Shaping a minibinder to a mixed polar and hydrophobic site on a CHAP domain

The site considered here, on a CHAP domain-containing protein from an unclassified Snodgrassella, sets hydrophobic side chains among charges and amides. A binder must cover the nonpolar surface while compensating any polar groups it strips of water. All structures and effects on binding described here are computed, not measured.

Target sequence: MFDDSIPDGNLNPKRNLLQFHNGSPTKPQVDDIIVLGWSKYGHVAIISKVTDNDIEIVQQNPGPTASSRATFPLIYKDGLWKIDSFRVLGYLRKR

Starting binder, 73 residues: MNRIEAKRNKDGNIDMILYREDGTTATAIATKIADKEYKPTYSEPTGSFIAFSDFLIAEIVMGEDTATIEFDD

The binder lays its first helix across the target's Tyr41, Ile33, Val44 and Ile46, while its fourth strand and the preceding loop run past the target's Gln60, Asn61 and Arg69. Each variant is compared with the working design, the best so far, from which it is made.

With Y42F, the binder likely ranks alongside the starting design. The swap removes the hydroxyl by which the binder's fourth strand hydrogen-bonds to the target's Asn61, and the binder's Ile50 and Asp54 also lose touch with that residue. The bond appears dispensable, but with nothing gained, tyrosine stays.

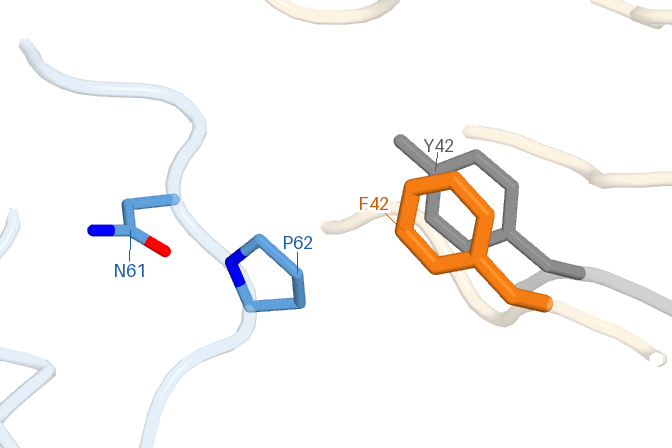
Y42F near the target's Asn61 and Pro62, with the old side chain gray, the new one orange and target residues blue. These views use one predicted model apiece and draw its polar contacts as dashes; only those that persist from model to model count as bonds in the text.

For Y38T, the predicted effect on binding is strongly unfavorable, and the complex cannot be modelled reliably. The binder's Tyr38, in the same strand, only grazes the target's Gln60, so its contacts do not explain the loss. The ring may instead support the binder's own structure.

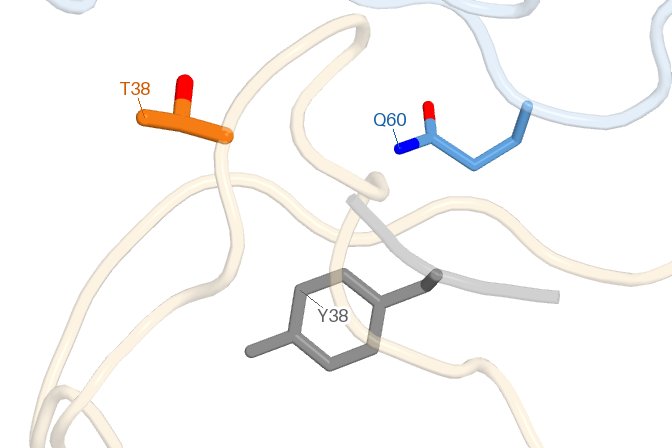
Y38T overlaid on the earlier pose, beside the target's Gln60.

The verdict on K36D with F55D is much worse predicted binding, with no dependable placement. The binder's loop residue Lys36 forms a salt bridge with the target's Asp31, and its helical Phe55 lies against the target's Met1, Arg15, Ile33, Val44 and Leu92. One aspartate would face a like charge and the other a largely hydrophobic patch; either could be responsible.

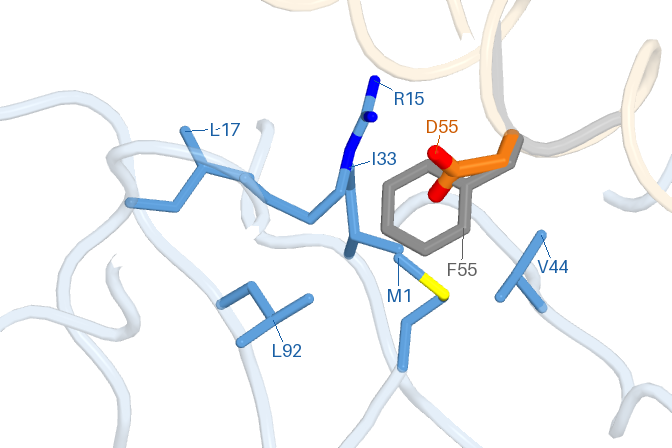
F55D overlaid on the earlier pose, among the target's Met1, Arg15, Ile33, Val44 and Leu92.

The binder carrying V61P is predicted to underperform the working design by a wide margin. Its Val61 rests on the target's Ile46, whereas the variant finds no convincing fit. Proline lacks a backbone amide hydrogen and probably distorts the helix that presents this contact.

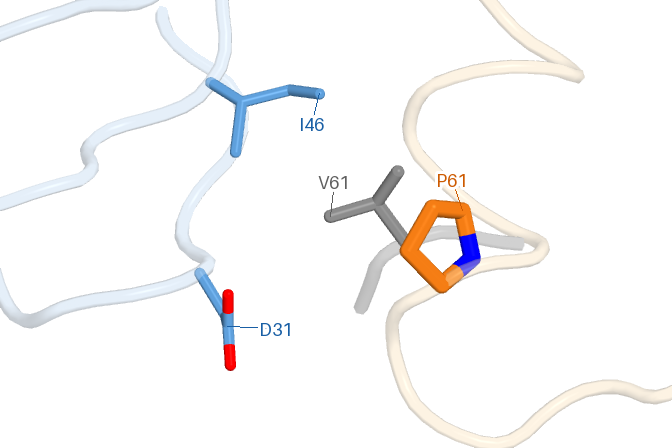
V61P overlaid on the earlier pose, near the target's Asp31 and Ile46.

What K36A and S48F do together is sharply reduce predicted binding, leaving the pose uncertain. Alanine cannot maintain the salt bridge to the target's Asp31, and phenylalanine may crowd the spot where the binder's small helical Ser48 meets the target's Tyr41. The two effects cannot be separated.

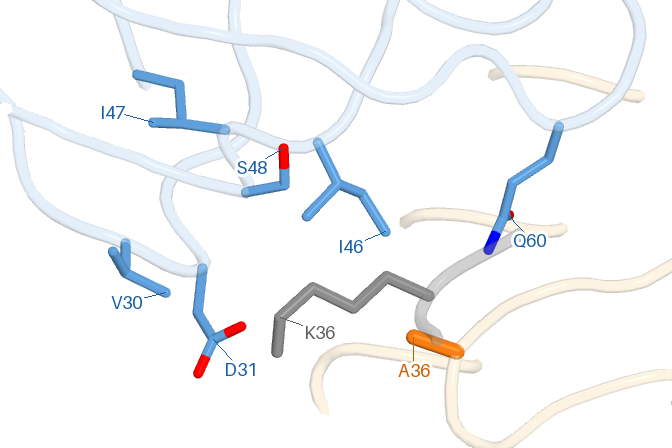
K36A near the target's Asp31, Ile46, Ser48 and Gln60.

With F55M and E64D, the binder likely ranks above the working design. Its Met55 retains the contacts with the target's Met1, Ile33, Val44 and Leu92, giving up Arg15, and its shorter loop residue Asp64 preserves the salt bridge to the target's Lys94. Flexible methionine may fit the patch more comfortably than a ring, though neither swap is tested alone. Both are carried forward.

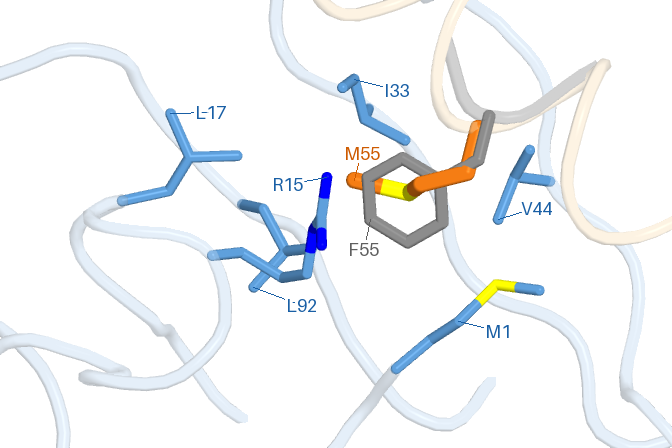
F55M among the target's Met1, Arg15, Ile33, Val44 and Leu92.

For F52R, the computed call is strongly unfavorable, and no reliable complex emerges. The binder's helical Phe52 sits against the target's Met1 and Tyr41. Arginine replaces an aromatic face with a strongly hydrated charge, which presumably suits these neighbors poorly.

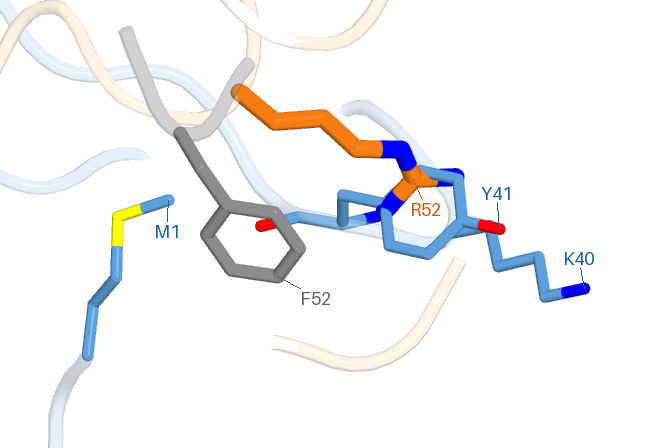
F52R overlaid on the earlier pose, near the target's Met1, Lys40 and Tyr41.

For E37S with Y38Q, the predicted result is much weaker binding, without a trustworthy pose. The binder's strand residue Glu37 touches the target's Val58, hydrogen-bonds to Ser68 and pairs with Arg69. Serine has neither its reach nor its charge. However, replacing the binder's Tyr38 was already costly alone, so the loss cannot be assigned to the salt bridge.

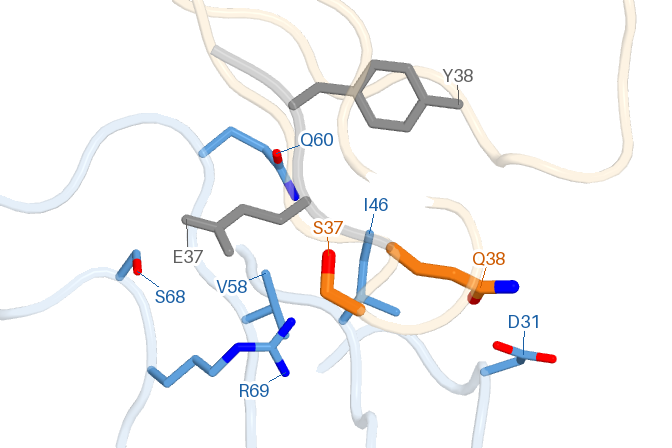
E37S and Y38Q overlaid on the earlier pose, near the target's Val58, Gln60, Ser68 and Arg69.

The variant carrying M55A and A58P is expected to fall far short of the working design, and its placement is unresolved. Alanine would leave much of the patch under the binder's Met55 uncovered, while proline probably disrupts the helix where the binder's Ala58 meets the target's Ile33 and Ile46.

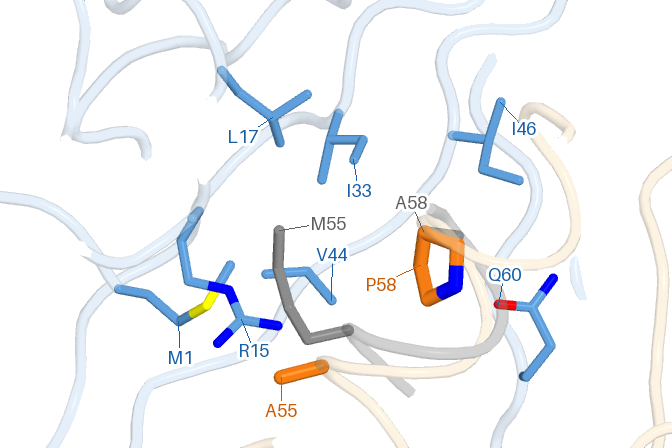
M55A and A58P near the target's Met1, Ile33, Val44 and Ile46.

The effect of F52V with A58Y is to reduce predicted binding. The binder's Val52 keeps the target's Tyr41 but loses Met1. Its Tyr58 extends to the target's Val44 and Ala45 and hydrogen-bonds to the backbone of Val58 and Gln60. Despite these and other gains, the binder's Tyr42 and Asp54 let go of the target's Asn61, and its Ile57 leaves Gln60. The bulky ring may displace its neighbors, although the smaller residue at 52 could also be responsible.

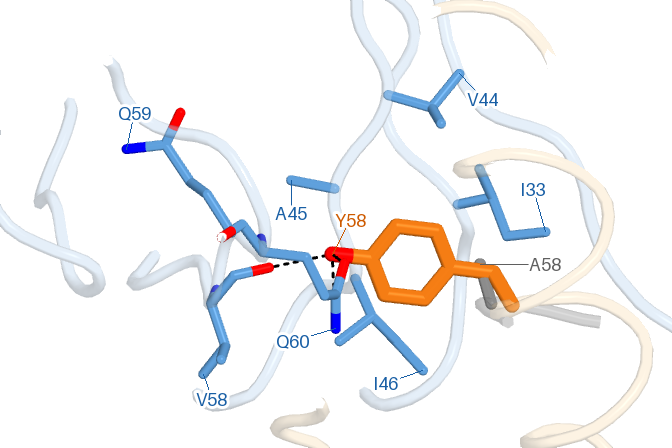
A58Y among the target's Ile33, Val44, Ala45, Ile46, Val58 and Gln60.

With F52Y and E59K, the binder likely ranks far below the working design and has no credible pose. Lysine turns the helix's salt bridge with the target's Arg15 into a probable repulsion. Tyrosine also adds a hydroxyl near the target's Met1 and Tyr41, with a cost that cannot be judged separately.

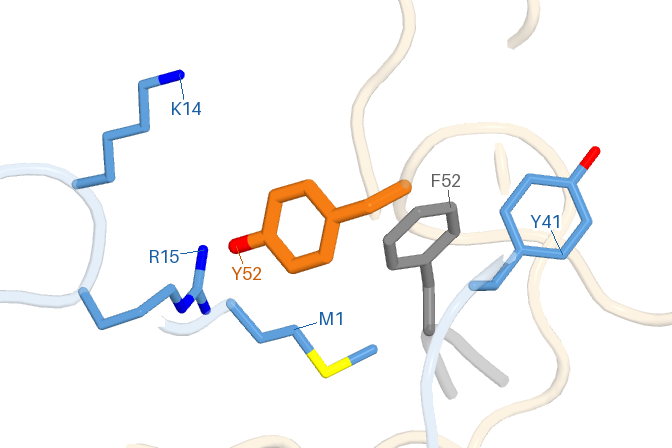
F52Y overlaid on the earlier pose, near the target's Met1, Arg15 and Tyr41.

For I50E with D54E, the predicted effect is favorable. In the binder's helix, Glu50 hydrogen-bonds to the target's Asn61, which isoleucine could only touch. The longer Glu54 trades its own bond with Asn61 for bonds to the target's His43 and Val44 backbone, while the binder's Tyr42 loses its Asn61 bond. Polar side chains with greater reach seem to suit this edge, and the pair is kept.

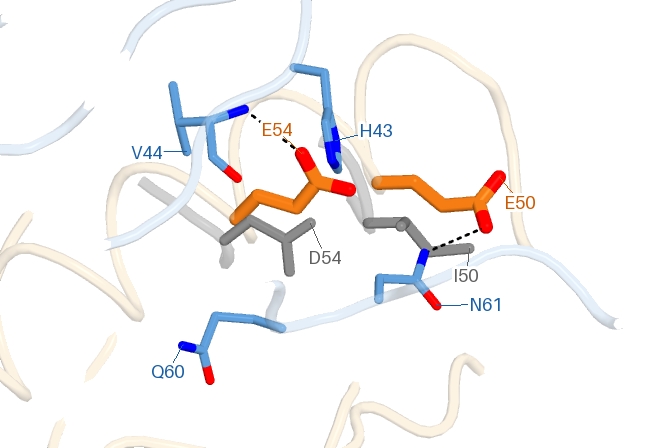
I50E and D54E near the target's His43, Val44, Gln60 and Asn61.

The verdict on E54N with V61I is better predicted binding. The binder's Asn54 gives up the glutamate's hydrogen bonds, only brushing the target's Val44 and Gln60, and its Glu50 releases Asn61, so those bonds are apparently not essential. The binder's Ile61 stays on the target's Ile46, now joined by its Lys36, while its Lys39 bonds to the backbone of the target's Asn61 and Gly63. Fuller hydrophobic coverage or removal of a partly buried charge could explain the gain. Both swaps enter the working design.

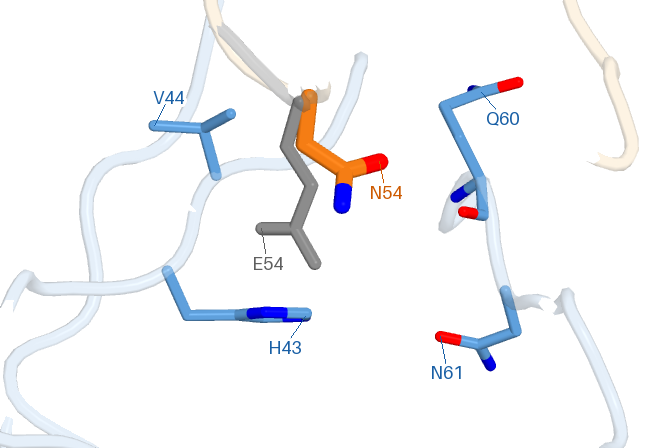
E54N near the target's His43, Val44, Gln60 and Asn61.

The binder carrying P40G and M55T is predicted to underperform the working design severely. Its strand residue Pro40 lies against the target's Gln60, Asn61 and Pro62, whereas glycine offers only a backbone bond to Asn61. Of the hydrophobic patch, Thr55 reaches just the target's Met1. New backbone bonds form along the strand, but the binder's Glu37 loses its salt bridge with the target's Arg69, suggesting a shifted and poorer fit.

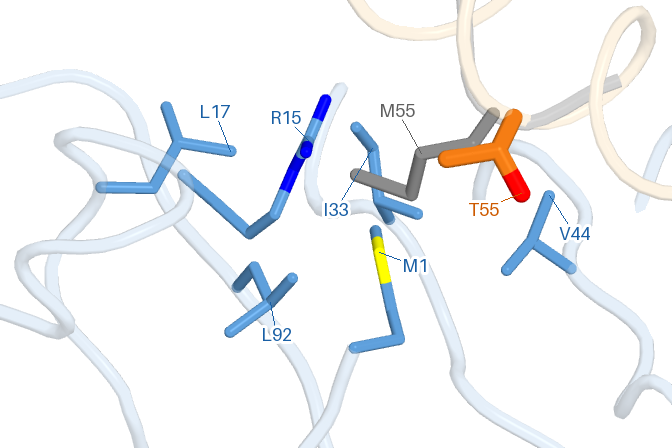
M55T among the target's Met1, Ile33, Val44 and Leu92.

What M62Q does is strengthen predicted binding. Near the end of the binder's helix, Met62 touches the target's Leu17, Ile33, Arg93 and Lys94. Glutamine retains Ile33 and Lys94 and hydrogen-bonds to the backbone of the target's Asp31 and Leu92, plausibly satisfying polar groups that methionine merely covers. The binder's Glu50 regains its bond to the target's Asn61, while its Lys39 loses its bonds. The swap is retained.

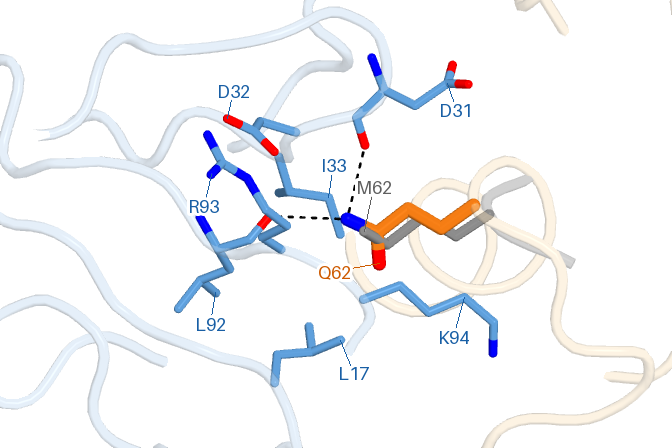
M62Q among the target's Leu17, Asp31, Ile33, Leu92, Arg93 and Lys94.

With M55I, the binder likely ranks level with the working design. Isoleucine holds the target's Met1 and Val44 but misses Ile33, and the binder's Lys39 bonds return as its Glu50 bond disappears. Another sizeable hydrophobic residue apparently serves about equally well, and methionine stays.

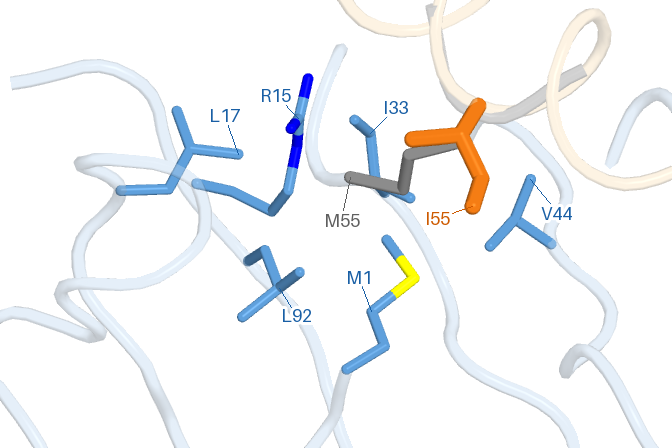
M55I among the target's Met1, Ile33, Val44 and Leu92.

The best design thus carries I50E, D54N, F55M, V61I, M62Q and E64D. It is predicted to bind far better than the start, with a confidently modelled interface.

Final sequence: MNRIEAKRNKDGNIDMILYREDGTTATAIATKIADKEYKPTYSEPTGSFEAFSNMLIAEIIQGDDTATIEFDD

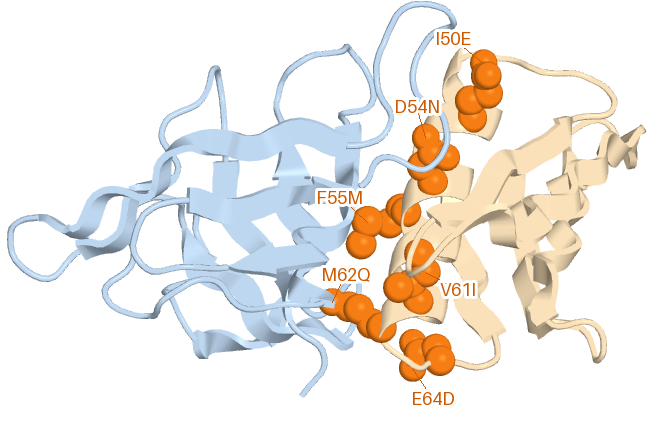
The final complex, with the target pale blue, the binder pale orange and the changed side chains as orange spheres.

The predictions favor a binder whose helix covers the target's Met1, Tyr41, Ile33, Val44 and Ile46 with phenylalanine at 52, methionine or isoleucine at 55, a small residue at 58 and a branched aliphatic one at 61. At the polar margins, the clearest single gain comes from the binder's Gln62 bonding to target backbone; glutamate at 50 and asparagine at 54 also fit, though neither is isolated. The favored designs keep complementary charges, with the binder's Lys36, Glu37, Glu59 and Asp64 facing the target's Asp31, Arg69, Arg15 and Lys94, respectively. They also keep the binder's Tyr38 and Pro40, whereas its Tyr42 hydroxyl seems optional.

The predictions disfavor proline in the helix, arginine at 52 and threonine at 38. On the weaker evidence of paired swaps, they also argue against removing or reversing salt-bridge charges, small or polar residues at 55, and bulky rings at 48 or 58.